# Mutations in a minibinder directed at an Xre/MbcA/ParS-like antitoxin

The starting design was a 63-residue, three-helix minibinder, modelled against a largely helical surface of the antitoxin Xre/MbcA/ParS-like toxin-binding domain-containing protein from the Telluria group.

Target sequence: MAGDDPITPDAFAALQARAKQQSRKAQAYYTVMHEVRGILGSDDAANVWMNEAQPALGGRTAAEAVGEGREDEVLAYVRTLKK

Starting design: SSWYEQLESIFDDFEKEIKSSPNVYEFQKEQLRKISKAKKKLKQQGMPDQGLAVLEAFLKALQ

Backbone model:
Amino acid sequence: MAGDDPITPDAFAALQARAKQQSRKAQAYYTVMHEVRGILGSDDAANVWMNEAQPALGGRTAAEAVGEGREDEVLAYVRTLKK
Amino acid sequence: SSWYEQLESIFDDFEKEIKSSPNVYEFQKEQLRKISKAKKKLKQQGMPDQGLAVLEAFLKALQ
């Protein structure tokens, strides 16, 4: 179906699946941010860290890695930074 | 589909913005506000309950 026609059942199922994927990415992002903030002690430090290139992540930022579905790698690395 | 395209656009924008946000903490707050406002507008425009339910579930997951 195209244009202004009602969304087909298949199109809605695809959209629901995408919403679930985006929700998982957002939760992963918040989880990583929460842990980083806990380690670094401030929101500002955590925000800077999330957007810095990390050699342990292949030169990508934590934000990029989470967006690629690699939040488990980010969490594993962050946890090695524990005080 | 206009409804499909509008919902897809919301998710496209979210995906792009999460990767480029310079302040992750403020990103969460702004997205909750922005998507809630979009949901209200789409409900007033007559969006099907299926689409509104997708947005509601997404908002809950962001909190």

Helix 1 of the binder supplied much of the interface, laying Trp3, Tyr4, Leu7, Phe11, Phe14 and Ile18 along the target while Asp12 and Glu15 formed salt bridges. In the following loop, Val24 and Tyr25 met target Met33, and helix 3 added contacts through Gln50, Phe58 and Ala61. All structures and binding outcomes described here were predicted, not measured. Each mutant was made from, and compared with, the best design so far, termed the reference.

## F11Q + Q50I

Binder Phe11, in helix 1, lay against target Leu15, Arg18, Ala19 and Gln22, while Gln50, in helix 3, touched target Phe12. The predicted consequence of replacing both was much weaker binding. No reliable complex was obtained. Loss of aromatic packing was a plausible cause, although the effects of the two mutations could not be separated.

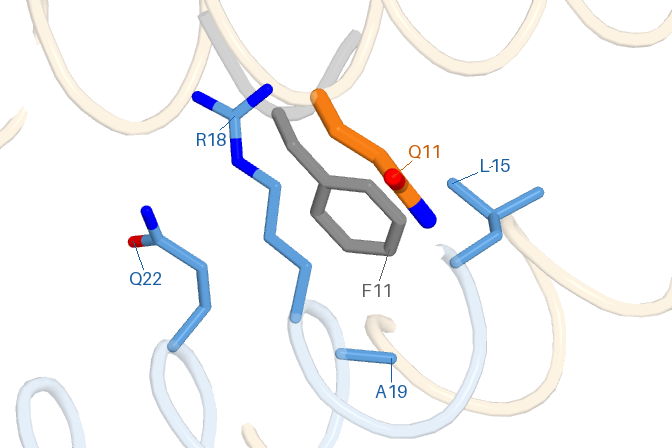
F11Q laid onto the reference pose, with the old side chain in gray, the new one in orange, and target Leu15, Arg18, Ala19 and Gln22 in blue. In every panel, a dashed line is a polar contact in that particular model; the text follows the consensus of the predictions, so the two can differ.

## F11Y

This mutation added a hydroxyl to the same binder ring, beside target Leu15 and Ala19. Following F11Y, the complex was predicted to be far less stable. The binder could not be placed with confidence, suggesting that the site lacked either room or a hydrogen-bonding partner for the hydroxyl.

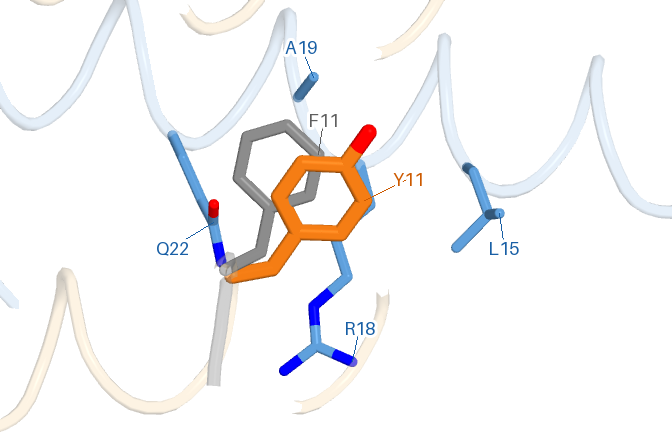
F11Y among target Leu15, Arg18, Ala19 and Gln22.

## D12K

Asp12, in binder helix 1, formed a salt bridge with target Arg18. When assessed, the lysine mutant fell far below the reference in predicted binding. Its position on the target was unresolved, but charge reversal had probably replaced attraction to the arginine with repulsion.

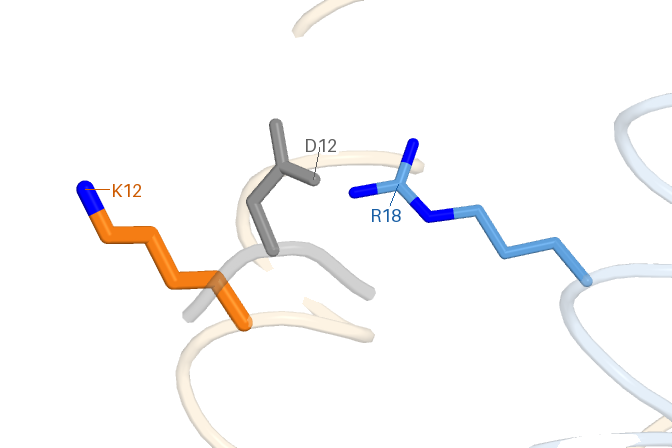
D12K beside target Arg18.

## V24W

Val24, in the binder loop, rested on target Tyr29, Met33 and Met50 and made a backbone hydrogen bond with Asn47. Following V24W, the binder was expected to bind far more tightly, and it became the reference.

Tryptophan kept the hydrogen bond and the packing against target Tyr29 and Met33, left Met50, and reached Ala26 and Tyr30. The broad indole probably covered more nonpolar surface, outweighing the loss of contact between binder Gln28 and target Tyr30.

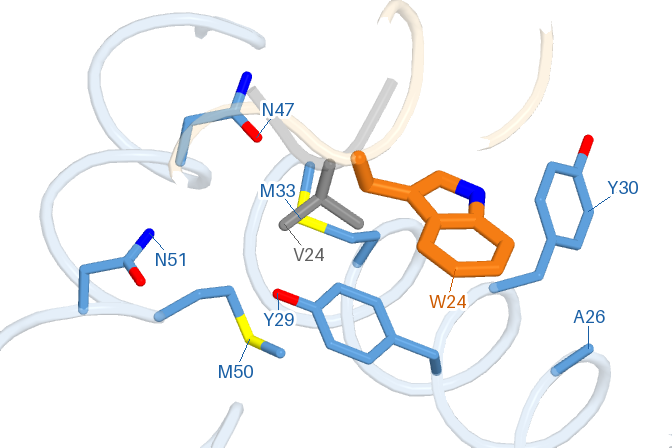
V24W with target Ala26, Tyr29, Tyr30, Met33, Asn47, Met50 and Asn51.

## I18L

In the Trp24 reference, Ile18, near the end of binder helix 1, touched target Lys25 and Tyr29. Given I18L, the modelled binding was greatly diminished.

Leucine retained only target Tyr29. The binder loop also lost contacts, Asn23 with target Asn47 and Tyr25 with target Met33 and Asp43. Moving the side-chain branch point may therefore have disturbed the seating of this loop.

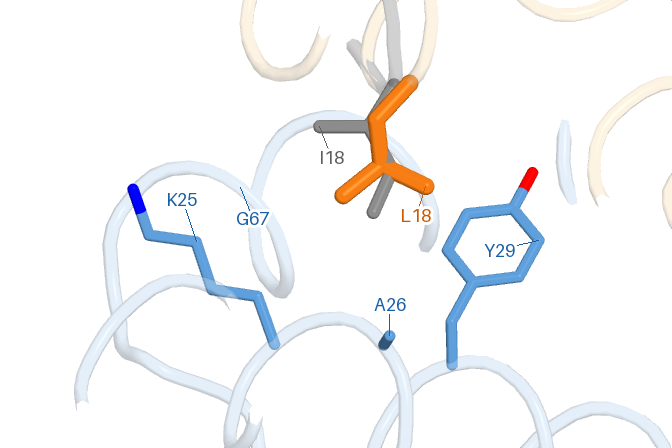
I18L with target Lys25, Ala26, Tyr29 and Gly67.

## E15D

Glu15, in binder helix 1, formed salt bridges with target Arg18 and Lys25 and leaned on Gln22. Under E15D, the predicted interaction was essentially unaffected, and the mutation was not retained.

The shorter aspartate kept target Lys25 and Gln22 but lost Arg18, while binder Tyr4 gained contact with target Ala11 and Leu15. The lost bridge was apparently either dispensable or offset by that packing.

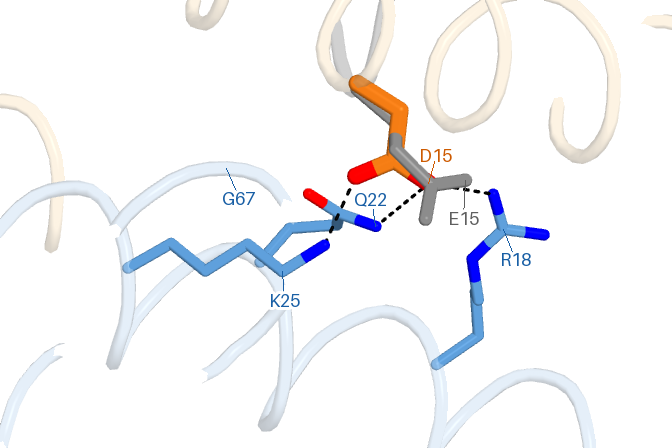
E15D with target Arg18, Gln22, Lys25 and Gly67.

## Y4F

Tyr4, early in binder helix 1, touched target Ile7 in the reference. As for the consequences of removing its hydroxyl, predicted binding held at about the same level, and tyrosine was kept. Phenylalanine reached target Ala11 and Leu15 as well as Ile7. The hydroxyl thus seemed unnecessary, and the added contacts brought no evident benefit.

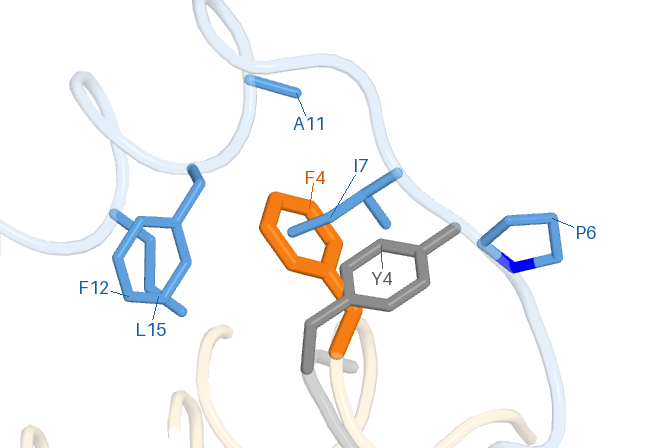
Y4F with target Pro6, Ile7, Ala11, Phe12 and Leu15.

## F14Y

Phe14, in binder helix 1, sat against target Gln22 and Ala26. With tyrosine in its place, the computed complex was much less stable. No dependable binding mode emerged. As at position 11, a close-fitting ring may have been unable to accommodate a polar extension.

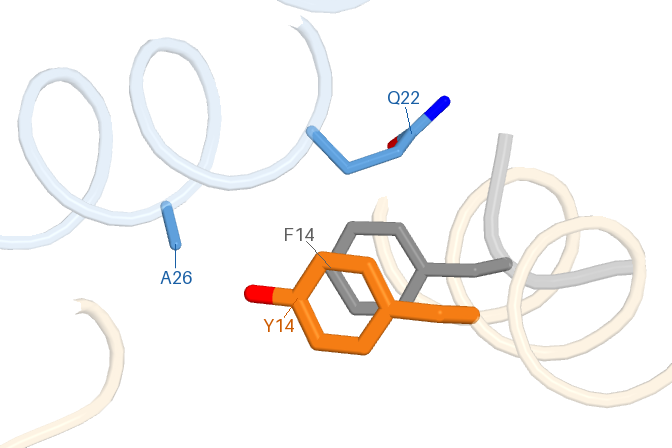
F14Y beside target Gln22 and Ala26.

## W24L

Binder Trp24 spanned target Ala26, Tyr29, Tyr30 and Met33, with a backbone hydrogen bond to Asn47. On assessment, the leucine mutant was predicted to underperform the reference by a wide margin.

Leucine kept the hydrogen bond and touched target Met33 and Met50, but relinquished Ala26 and both tyrosines. Binder Ile18 lost target Lys25, although binder Gln28 regained target Tyr30. Leucine probably covered this aromatic patch too poorly to replace the indole.

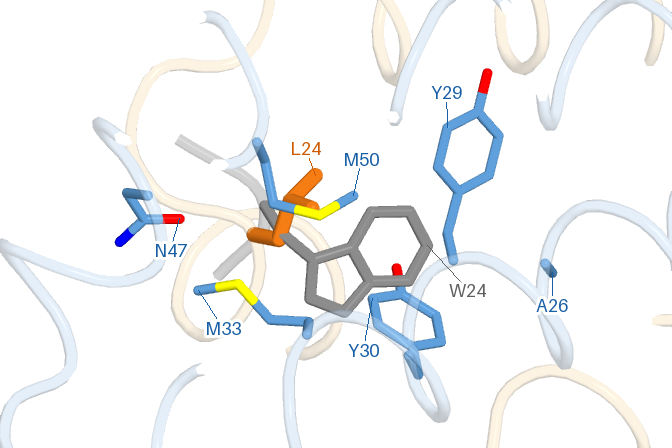
W24L with target Ala26, Tyr29, Tyr30, Met33, Asn47 and Met50.

## W24V + Y25F

This mutant withdrew the binder's indole from the same patch, restoring valine, and removed the hydroxyl from neighbouring Tyr25, which touched target Met33 and Asp43. Following both mutations, the binder was predicted to bind more tightly, and it became the reference.

Val24 contacted target Tyr29, Met33, Asn47 and Met50, while Phe25 added target Arg37 and Ala46 to the former tyrosine contacts. Binder Glu8 also gained a salt bridge with target Arg18. Because this design differed from the start only by Y25F, its advantage over the start belonged to that mutation. The less polar ring presumably settled more readily against the target.

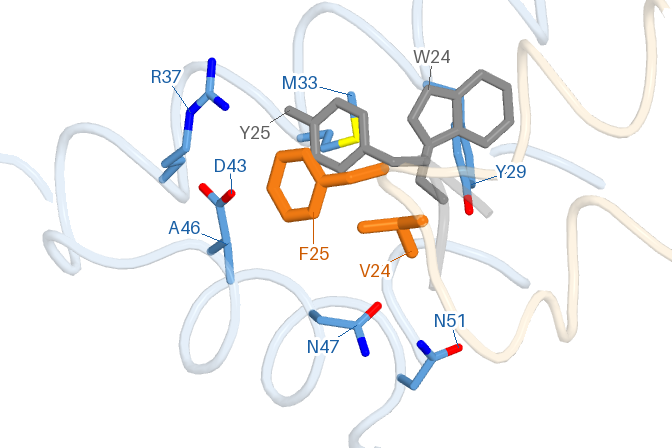
W24V + Y25F with target Tyr29, Met33, Arg37, Asp43, Ala46, Asn47 and Asn51.

## I18L with Val24 and Phe25

Binder Ile18, still against target Lys25 and Tyr29, was again replaced by leucine. Given I18L in this reference, the expected binding was improved, and the mutation was carried forward.

Leucine preserved those contacts and reached target Val66. Hydrogen bonds also appeared from binder Ser1 and Trp3 to the backbone of target Gly3, and between binder Phe11 and target Gln22 by way of the backbone. Since the same mutation had fared badly alongside Trp24 and Tyr25, its fit probably depended on how the adjoining loop sat.

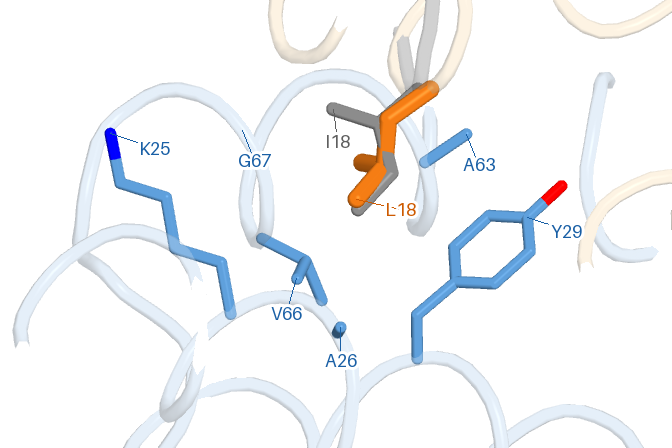
I18L with target Lys25, Ala26, Tyr29, Ala63, Val66 and Gly67.

## E15S + Q28Y

Binder Glu15 now paired with target Arg18 and Lys25, hydrogen-bonded to Gln22 and touched Gly67, while Gln28, in binder helix 2, lay against target Tyr30. Under E15S + Q28Y, interaction was predicted to be strongly disfavoured. The mutant had no well-defined placement. Serine could not supply salt bridges, but the bulk of the new tyrosine may also have contributed.

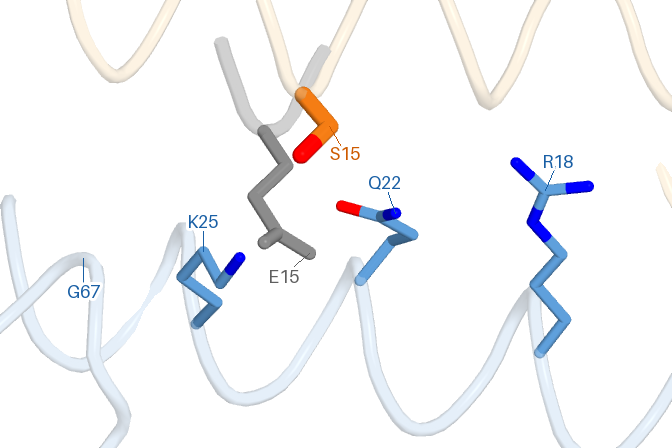
E15S with target Arg18, Gln22, Lys25 and Gly67.

## E15H + Q28V

The same binder positions, facing the target's basic residues and Tyr30 respectively, received histidine and valine. The computed consequence was a large deterioration in binding. Contacts could not be assigned reliably. Both double mutants lacked the carboxylate that E15D had preserved, which suggested a need for negative charge, although neither excluded an effect of replacing Gln28.

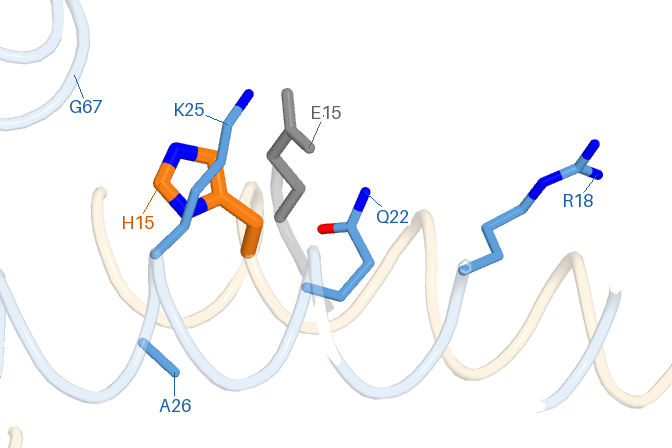
E15H with target Arg18, Gln22, Lys25, Ala26 and Gly67.

## L62W

Leu62, at the end of binder helix 3, made a backbone hydrogen bond with target Tyr30. Following L62W, the modelled complex was far less stable. Its geometry was uncertain, and a backbone contact did not explain such sensitivity to the side chain. The indole may have crowded the target or the binder's own helices.

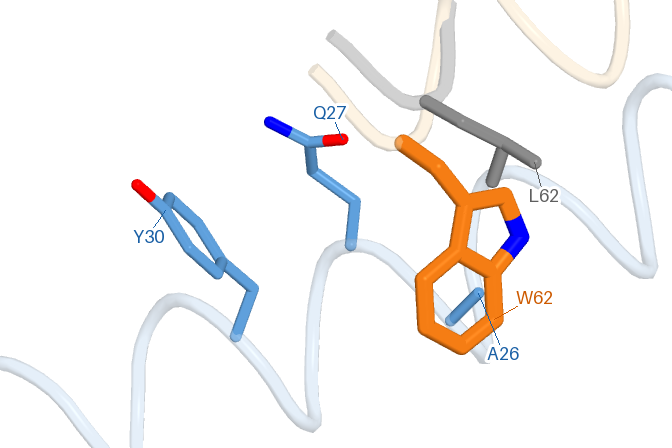
L62W with target Ala26, Gln27 and Tyr30.

## F11S

In this reference, binder Phe11 lay against target Arg18, Ala19 and Gln22, with a backbone hydrogen bond to the last. The serine mutant was assessed as far inferior in predicted binding. No credible arrangement was found, probably because a small polar side chain left the ring's site unfilled.

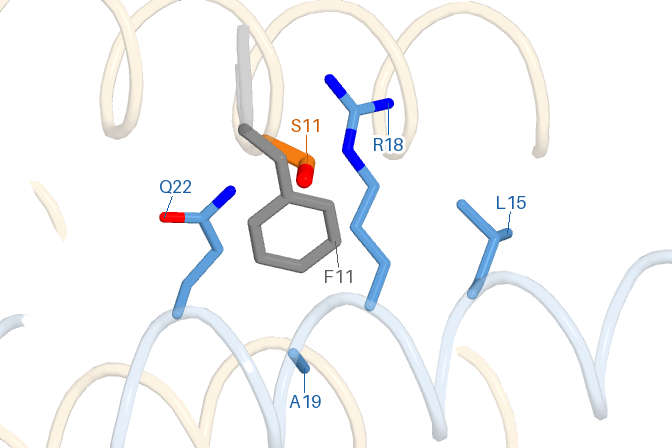
F11S among target Leu15, Arg18, Ala19 and Gln22.

## Q50D + F58Q

In binder helix 3, Gln50 touched target Phe12, and Phe58 covered target Gln22 and Ser23. Following both mutations, the binder was expected to bind much less tightly. The prediction did not settle on a trustworthy structure. A charge beside the target's aromatic ring, loss of the binder's ring, or both could have been responsible.

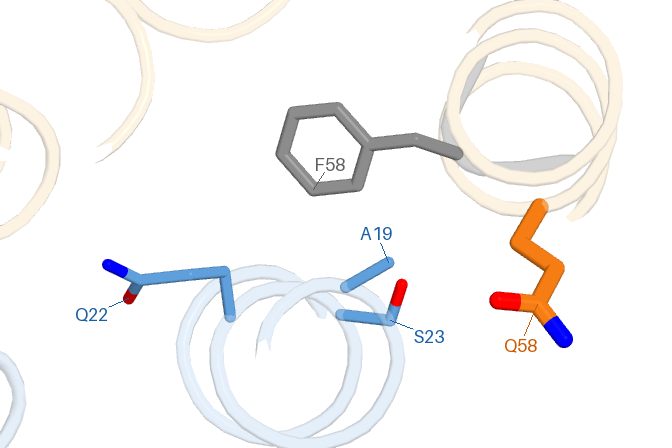
F58Q laid onto the reference pose, with target Gln22 and Ser23.

## The resulting design and the target's preferences

The best design overall carried I18L + Y25F relative to the start. Its predicted binding was far better than that of the starting design, and its interface was modelled with confidence.

Final sequence: SSWYEQLESIFDDFEKELKSSPNVFEFQKEQLRKISKAKKKLKQQGMPDQGLAVLEAFLKALQ

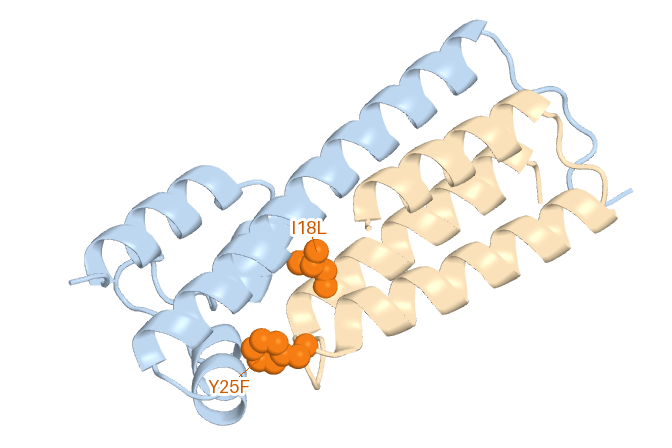
The whole final complex, with the target in pale blue, the binder in pale orange, and the side chains changed by I18L + Y25F as orange spheres.

The predictions favoured a binder whose first helix presented phenylalanines at positions 11 and 14 to the target stretch from Leu15 to Ala26, with acidic residues at 12 and 15 facing target Arg18 and Lys25. Where tested, either acid served at position 15, and either tyrosine or phenylalanine at position 4.

Around target Tyr29 and Met33, the preference was for hydrophobic side chains chosen in combination. Binder Leu18, Val24 and Phe25 ranked highest. With Tyr25 present, tryptophan was preferred to valine or leucine at position 24, and that loop favoured isoleucine at 18.

The predictions argued against tyrosine at binder positions 11 or 14, serine at 11, lysine at 12 and tryptophan at 62. They also supported keeping the acid at 15, together with Gln28, Gln50 and Phe58, although these were removed only in double mutants and their individual contributions remained uncertain.